Mutating an antibody Fv against a DUF1353 protein from Entomomonas

An arginine, flanked by a histidine and a phenylalanine, sat in a loop at the heart of the site on the target, a DUF1353 domain-containing protein from Entomomonas. Arginine offers a partner both a charged tip for pairing and a long stem for packing. Strands and helices made up much of the surrounding surface. All structures and binding effects described here were predicted by computation, and none was measured.

Target sequence: MPFLNDLILKVIPNGTWQLAEPLTYDHPKYGLINVPSGFTTDLASIPRIAWRIVNPSTPGTRRPAVIHDYIYNHLTHRFGRKQADKIFYDALRECGTNYLLANSMYFAVRIGGKGSWQD

Starting heavy and light variable domains: VH: QVQLQESGPGLVKPSETLSLTCTVSGYPISKNDYLGWIRQPPGKGLEWIGSITGRGNPLYNPSLKTRVTISVDTSKNQFSLKLSSVTAADTAVYYCARRVYEEYENESEPDKFKEIWGQGTMVTVSS VL: QSALTQPPSASGSPGQSVTISCTGTSSNIGRYNFVSWYQQHPGKAPKLMIYEVSKRPSGVPDRFSGSKSGNTASLTVSGLQAEDEADYYCSSDDWNDYLVFGGGTKLTVL

The predicted pose of the binder on its target:
């Protein structure tokens, strides 16, 4: 199992989400990627323009989105942006996202993620 | 082209705060920069003090955490270290460092990893 | 004291190969592929020789190579030259994203 645990979130008052427990992903190339409890995210790893393509309740997209968001915010010393976006794609596929949707989400972050990475 | 230069007092009295600044030249500090402080006591090994991202997210060595503050000032293109309540054990050469994966327009090129260190500055803690 | 264990010294003759070990735990080297190696000449800042276990930055000769097995990372310097005489440090990320260093190895070229 590439994810070692389920995503456990708390809603915090400002409308964002906080990990109640750590989330660990075992990537075949990079090894473990651990998101600590207490990490806050709005689950918006995908640029807003791509929300027209992706239903936010689509099964299996939340854990990959959390991993991607954590890399962008905290692991820029371990990964370049291309690596981070490829990890997102790999995690989506491993969580059952079909080829077309996973590629659409991948290209959405390739096109729209640079601002979040650099700015 | 990118250069890092540490600056600050070379002598600090015990119990006071050690304060260093790293000036980055050649490129502006960006969100994805990873900016670190590492020290080396005379004749001894390297010790990571802590790091900060260009976004301002710090991470500290747990052995120093209660005494360390690292901050970034993008308007001055600088990041800083404050280490409080110093003792003789804090005497060391202090290095700043920058780590980044640089992205280029060519999508077929992998992101290029770069790591740059300053020259280091000796800080002595003595009465 | 160091979170990663290196031998305090290593030596070899010009043209030979030397391997320096760096032993950690499953919390760092064993489960994470973010091992770096640094070369430090006296009075100078450390220079990155290897990152991501086995990758070389631009300008580092291919006679420097890195690998890992289990909890042990290795730096191999082949075709030893006098200029390779220096201190060598390994580093790894750990599971808390802290950076840990080895105690260093003094490499002597005989």
């Amino acid at each position: 199992m590439p994810f070692l645990n389920d995503l456990i979130l708390k809603v915090i008052p400002n409308g964002t989400w906080q990990l109640a427990e750590p989330l660990t992903y075992d990537h075949p190339k990079y090894g473990l990627i651990n998101v600590p409890s207490g990490f806050t995210t709005d689950l918006a790893s995908i640029p807003r323009i791509a929300w027209r393509i992706v239903n936010p309740s689509t099964p299996g997209t939340r854990r990959p989105a959390v991993i991607h968001d954590y890399i962008y915010n905290h692991l820029t010393h371990r990964f370049g942006r291309k690596q981070a976006d490829k990890i997102f794609y790999d995690a989506l596929r491993e969580c059952g996202t079909n080829y077309l949707l996973a590629n659409s989400m991948y290209f959405a972050v390739r096109i729209g993620g640079k601002g979040s990475w650099q700015d | 082209q990118v250069q890092l230069q540490e600056s600050g007092p070379g002598l600090v009295k015990p119990s006071e705060t050690l304060s260093l600044t790293c000036t980055v030249s050649g490129y502006p500090i960006s969100k994805n920069d990873y900016l670190g402080w590492i020290r080396q006591p005379p004749g001894k090994g390297l010790e990571w003090i802590g790091s900060i991202t260009g976004r301002g997210n710090p991470l500290y060595n747990p052995s120093l955490k209660t005494r360390v503050t690292i901050s970034v000032d993008t308007s001055k293109n600088q990041f800083s270290l404050k280490l409080s309540s110093v003792t003789a054990a804090d005497t060391a050469v202090y290095y700043c460092a920058r780590r980044v994966y640089e992205e280029y327009e060519n999508e077929s090129e992998p992101d290029k990893f770069k790591e740059i260190w300053g020259q280091g500055t000796m800080v002595t803690v003595s009465s | 004291q160091s979170a990663l264990t290196q031998p305090p010294s290593a030596s070899g003759s010009p043209g030979q190969s030397v391997t320096i070990s760096c032993t950690g735990t499953s919390s760092n080297i064993g489960r994470y592929n973010f091992v770096s190696w640094y070369q430090q000449h006296p009075g100078k800042a450390p220079k990155l020789m290897i990152y991501e276990v086995s990758k070389r930055p631009s300008g580092v000769p291919d006679r420097f190579s890195g690998s890992k097995s289990g909890n042990t990372a290795s730096l191999t310097v082949s075709g030893l030259q006098a200029e390779d005489e220096a201190d060598y440090y390994c580093s790894s990320d750990d599971w808390n994203d802290y950076l840990v260093f080895g105690g260093g190895t003094k490499l002597t070229v005989l």

Antibody residues are labelled heavy or light and numbered sequentially along each chain. Each variant was built on the baseline, meaning the best design up to that point, and compared with it.

The first variant had leucine in place of light Tyr32, in CDR-L1, and was far more likely to bind, by the model. The starting design could not be placed reliably on the target, whereas this variant took up a defined position, with the new leucine just grazing target Leu32 and Arg78. Such slight contact hardly explained the gain. Possibly the bulkier tyrosine had obstructed the fit, but there was no trustworthy earlier structure to check. The mutation was carried forward.

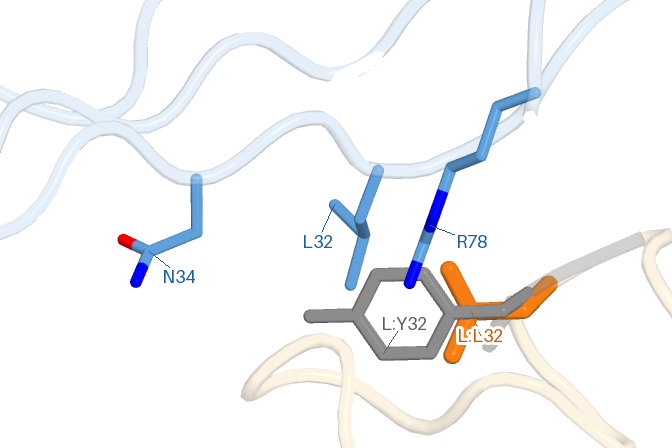
Leucine in place of light Tyr32 near target Leu32, Asn34 and Arg78, with the old side chain gray, the new one orange and target residues blue. Here and below, any dashes link polar atoms that lie close in one sampled model; some don't hold up in repeat predictions, and the text doesn't count them.

Leucine in place of light Arg31, the neighbouring CDR-L1 residue, was predicted to be damaging. The arginine had formed a salt bridge with target Asp26, while resting against target Leu32 and sharing a backbone hydrogen bond with it. Leucine preserved both contacts with target Leu32 but had no charge to offer the aspartate, and heavy Tyr101 also lost its packing against target His77. The charge pair therefore seemed to matter, and arginine stayed.

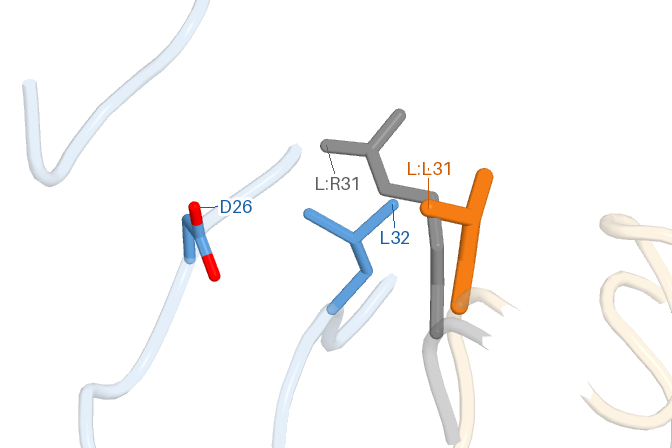
Leucine in place of light Arg31, with target Asp26 and Leu32.

A variant combining histidine in place of heavy Arg55, in CDR-H2, with serine in place of heavy Phe113, in CDR-H3, was far less likely to bind, by the model. The arginine had hydrogen-bonded to the backbone of target Tyr72 and Ser116, and had both bonded to and packed against target Asn73. The shorter histidine bonded instead to the backbone of target Asp119. The phenylalanine had only brushed target His77, and serine made no consistent contact.

The whole antibody shifted. Heavy Glu107 and Glu109 gained contacts with target Arg81 and Gln83, respectively, while heavy Lys31 lost a backbone bond to target Gln118 and heavy Asn32 let go of target Thr76. Losing the arginine's network was a plausible cause, although the phenylalanine might have supported its own loop. Neither mutation was tested alone, and neither was kept.

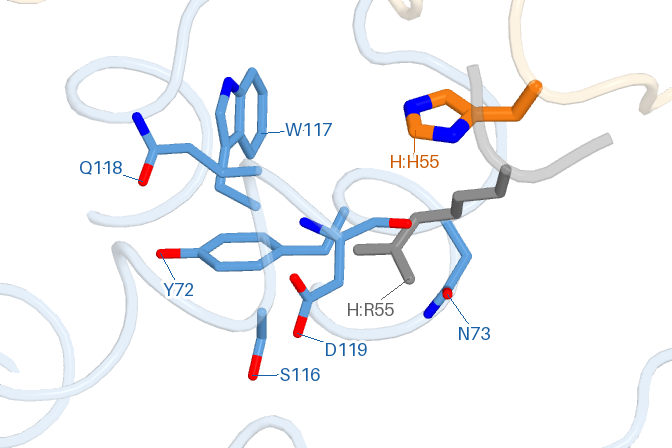
Histidine in place of heavy Arg55, with target Tyr72, Asn73 and Ser116 through Asp119.

Serine in place of heavy Tyr104, in CDR-H3, was predicted to be tolerated, with no clear gain or loss. The tyrosine had scarcely reached target Lys82, whereas serine hydrogen-bonded to it through both backbone and side chain. The ring appeared dispensable, and the new bonds may have done little more than replace bonds to water. The baseline was unchanged.

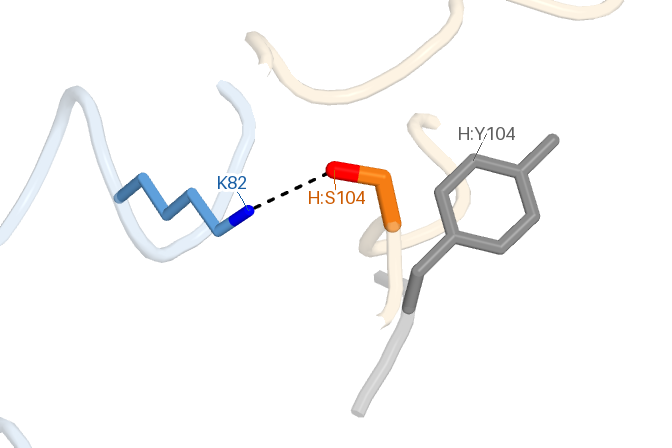
Serine in place of heavy Tyr104, beside target Lys82.

Isoleucine in place of light Trp95, in CDR-L3, was predicted to be advantageous. Tryptophan had lain across target Thr24, Leu32 and Asn34, and isoleucine touched only the latter two. A compact, branched side chain may have fitted this strand surface more comfortably than the broad indole, although the contacts alone did not show why. This variant became the baseline.

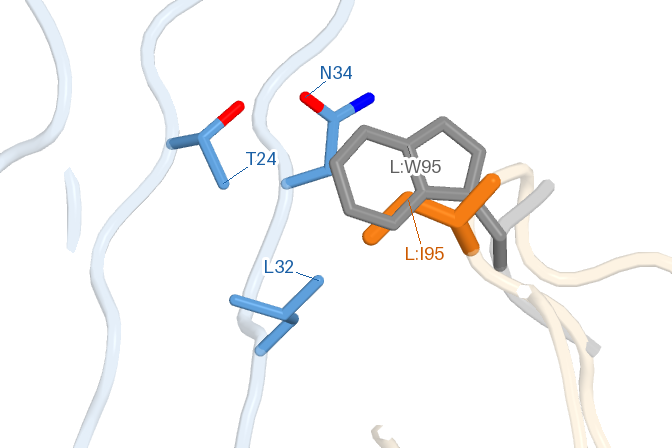
Isoleucine in place of light Trp95, with target Thr24, Leu32 and Asn34.

With aspartate in place of heavy Asn106, in CDR-H3, the antibody was about as likely to bind as before, by the model. Both residues hydrogen-bonded to target Lys82 through their own backbone, and the added negative charge found no salt bridge. The mutation was not adopted.

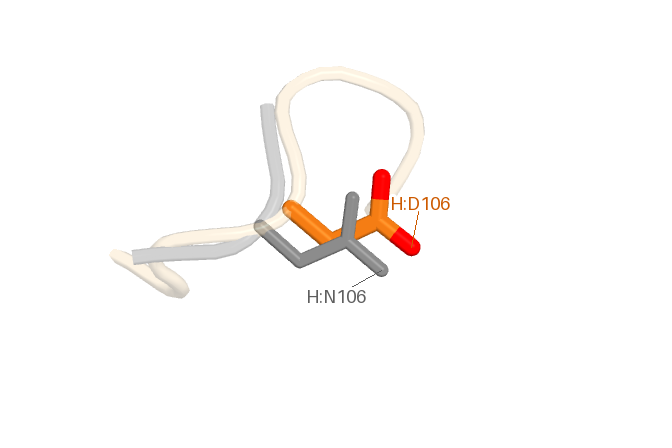
Aspartate in place of heavy Asn106, with no target residue near enough to be drawn.

Glutamine in place of light Asp97, in CDR-L3, was predicted to be neutral. The aspartate's salt bridge with target Arg78 gave way to a hydrogen bond with target Tyr70 and packing against target Tyr70 and Leu75. In addition, light Leu32 settled against target Leu32, and light Asp93 gained a hydrogen bond to target His77. These contacts plausibly offset the missing charge pair, and the baseline kept its aspartate.

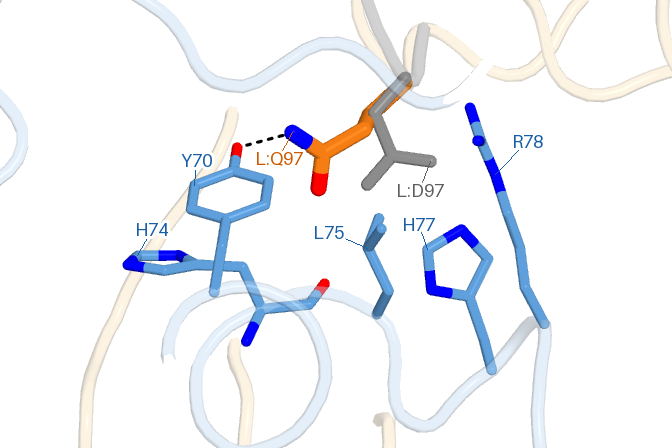
Glutamine in place of light Asp97, with target Tyr70, His74, Leu75, His77 and Arg78.

Serine in place of heavy Tyr104, now joined by proline in place of light Asp93 in CDR-L3, made the antibody more likely to bind, by the model. The serine exchanged the tyrosine's glancing contact with target Lys82 for a backbone hydrogen bond. The aspartate had packed against target Arg78 and formed a salt bridge with it, whereas proline hardly met it. Backbone hydrogen bonds from heavy Asn32 to target Trp117 and from light Asp94 to target Arg78 also disappeared.

These changes, mostly losses, did not explain the improvement. Proline restricts backbone motion and may have held CDR-L3 in a useful shape. The serine's earlier neutrality fitted that reading, but proline was never tried alone. Both mutations entered the baseline.

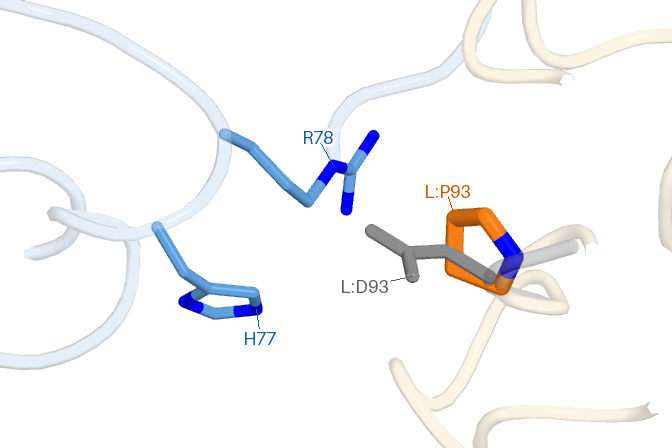
Proline in place of light Asp93, with target His77 and Arg78.

Leucine in place of heavy Asn57, in CDR-H2, was predicted to be tolerated without benefit. Each residue leaned on target His74, suggesting that this contact accepted a polar or a nonpolar side chain of roughly that size. Asparagine was retained.

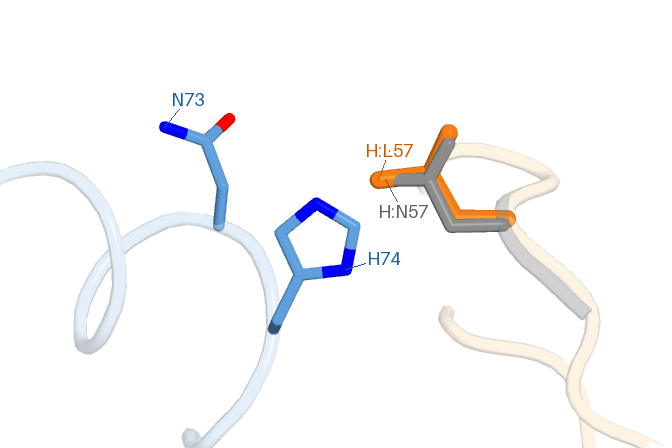
Leucine in place of heavy Asn57, with target Asn73 and His74.

Serine in place of heavy Asn106 left the modelled likelihood of binding about the same. The backbone hydrogen bond to target Lys82 persisted, as it had with aspartate, although heavy Tyr101 lost its bond to the backbone of target Arg78. The side chain again seemed to matter little, and the baseline stood.

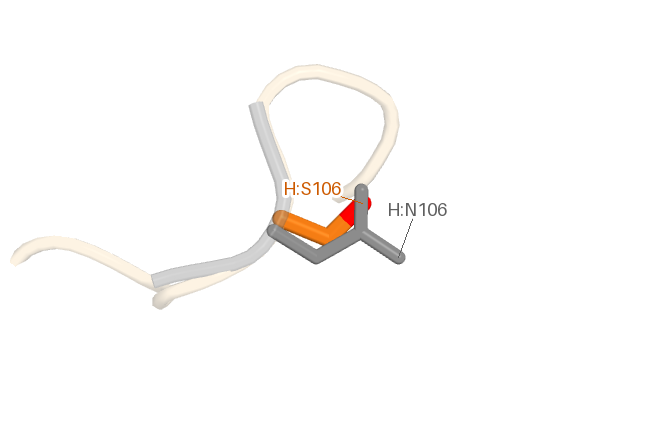
Serine in place of heavy Asn106, with no target residue close enough to appear.

Glycine in place of heavy Tyr34, in CDR-H1, together with leucine in place of light Phe34, in CDR-L1, was predicted to be damaging. The tyrosine had packed against target His77, which glycine could scarcely reach. The phenylalanine had spanned target Tyr30, Arg78 and Phe79, of which leucine retained only the arginine. Nearby, light Asn33 lost its packing and backbone bond with target Tyr30.

An unfavorable approach between light Lys55 and target Lys29 also vanished, but that relief apparently could not repay the lost aromatic packing. The harm could not be assigned to either mutation alone, and both were dropped.

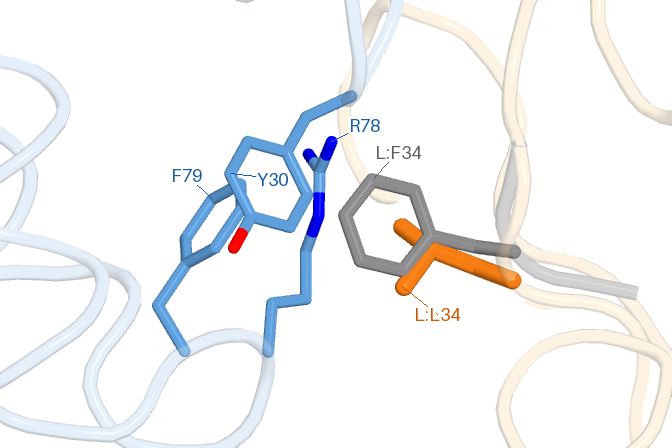
Leucine in place of light Phe34, with target Tyr30, Arg78 and Phe79.

The variant with tyrosine in place of light Phe34 was less likely to bind, by the model. The ring still met target Tyr30, Arg78 and Phe79, and its hydroxyl added a hydrogen bond to the backbone of target Arg78. However, heavy Tyr101 lost its own bond to that backbone, and light Asp97 lost its salt bridge with the same arginine. Each of those losses had been tolerated in another variant, so the cost perhaps lay in their combination or in fitting a hydroxyl into a crowded spot. Phenylalanine stayed.

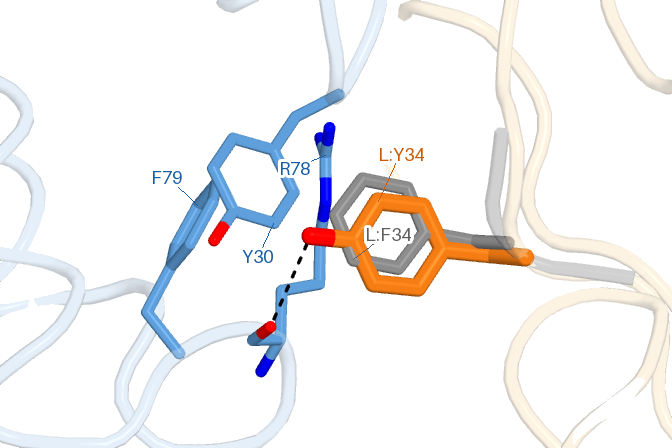
Tyrosine in place of light Phe34, with target Tyr30, Arg78 and Phe79.

Tyrosine in place of heavy Glu107, in CDR-H3, was predicted to be tolerated, leaving the variant level with the baseline. A salt bridge with target Arg110 was replaced by a faint contact with target Lys82, and heavy Arg55 lost its bond to the backbone of target Tyr72. The bridge may have been expendable because heavy Glu103 also paired with target Arg110. The mutation was not carried forward.

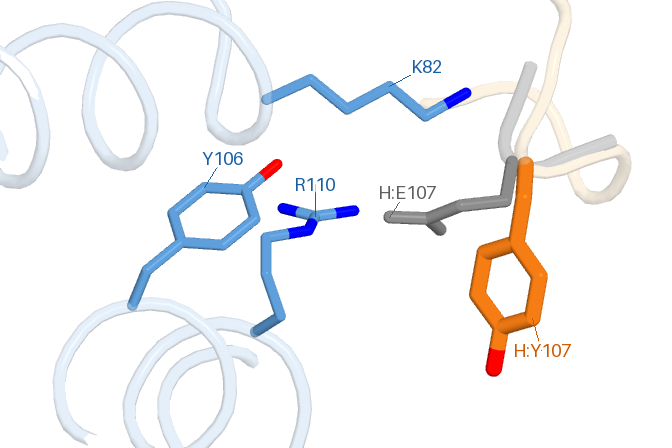
Tyrosine in place of heavy Glu107, with target Lys82, Tyr106 and Arg110.

Pairing tyrosine in place of heavy Glu103, in CDR-H3, with leucine in place of light Ile95 was predicted to be damaging. The glutamate had formed salt bridges with target Arg81 and Arg110 and packed against target Lys82. Tyrosine merely skimmed these residues and target Gln118. Leucine, like isoleucine, rested on target Leu32 and Asn34. Removing an acid from a basic patch was thus the likelier cause, though an effect of the leucine could not be excluded. Both mutations were set aside.

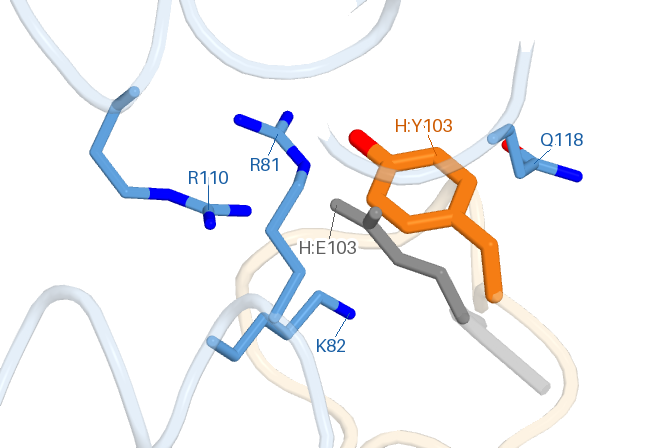
Tyrosine in place of heavy Glu103, with target Arg81, Lys82, Arg110 and Gln118.

Lysine in place of heavy Ser104, along with aspartate in place of heavy Asn106, was predicted to be neutral. Both CDR-H3 positions kept their backbone hydrogen bonds to target Lys82. Because these bonds used the main chain, they could presumably survive changes in side-chain size and charge. The baseline remained as it was.

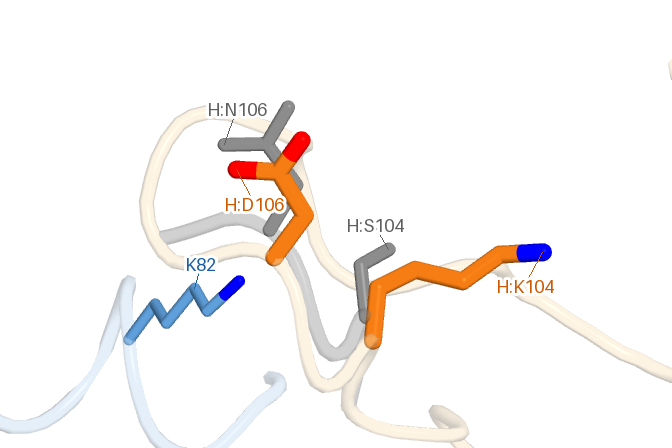
Lysine in place of heavy Ser104 and aspartate in place of heavy Asn106, with target Lys82.

With glutamate in place of light Arg31 and valine in place of light Asp97, the antibody was far less likely to bind, by the model. The arginine had paired with target Asp26 and held target Leu32 through packing and a backbone bond. The aspartate had packed against target Leu75, hydrogen-bonded to target His77 and paired with target Arg78. No reliable complex emerged for the variant, so its contacts were unknown. Glutamate might have been repelled by target Asp26, and valine, unlike the glutamine tried earlier, could offer no side-chain hydrogen bond. Their separate effects were unresolved, and neither was kept.

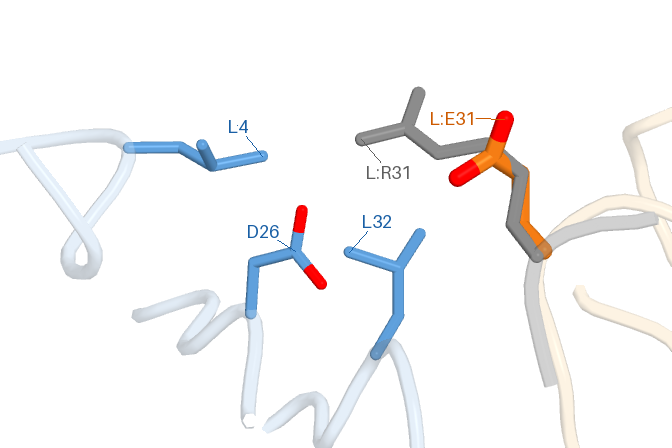
Glutamate in place of light Arg31, laid onto the earlier design's pose, with target Leu4, Asp26 and Leu32.

The best design overall carried leucine in place of light Tyr32, proline in place of light Asp93, isoleucine in place of light Trp95 and serine in place of heavy Tyr104. It was far more likely to bind than the starting design, by the model, and its interface was predicted with confidence.

Final sequences: VH: QVQLQESGPGLVKPSETLSLTCTVSGYPISKNDYLGWIRQPPGKGLEWIGSITGRGNPLYNPSLKTRVTISVDTSKNQFSLKLSSVTAADTAVYYCARRVYEESENESEPDKFKEIWGQGTMVTVSS VL: QSALTQPPSASGSPGQSVTISCTGTSSNIGRLNFVSWYQQHPGKAPKLMIYEVSKRPSGVPDRFSGSKSGNTASLTVSGLQAEDEADYYCSSPDINDYLVFGGGTKLTVL

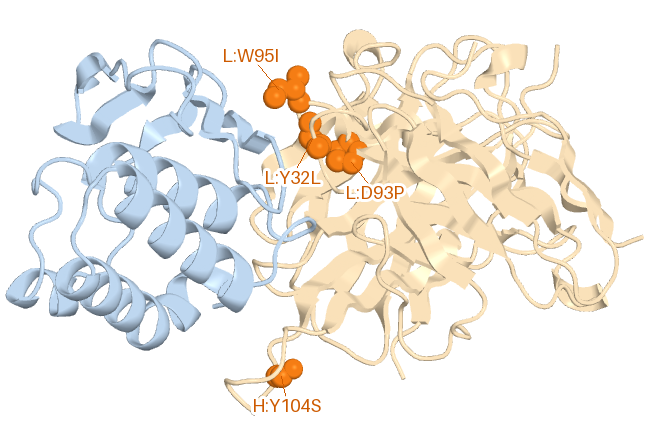
The whole final complex, with the target pale blue, the antibody pale orange and the side chains that differ from the start as orange spheres.

The predictions favored a binder that surrounded the target loop bearing His77, Arg78 and Phe79 with aromatic rings, supplied by light Phe34, heavy Tyr34 and heavy Tyr101. Around this center they favored arginine at light 31 facing target Asp26. On the less direct evidence of paired mutations, they also favored glutamate at heavy 103 facing target Arg81 and Arg110, and arginine at heavy 55 reaching the target backbone. Light 97 accepted either of two polar residues, aspartate or glutamine.

Modest aliphatic side chains were preferred to large rings at light 32 and 95, and proline at light 93 was favored in the company of serine at heavy 104. Heavy 57, 104, 106 and 107 appeared permissive. The changes to avoid, by the model, were removing the positive charge at light 31, adding a hydroxyl to light Phe34, stripping the rings from heavy and light 34 together, and probably replacing heavy Arg55 or Glu103 with residues unable to reproduce their polar contacts.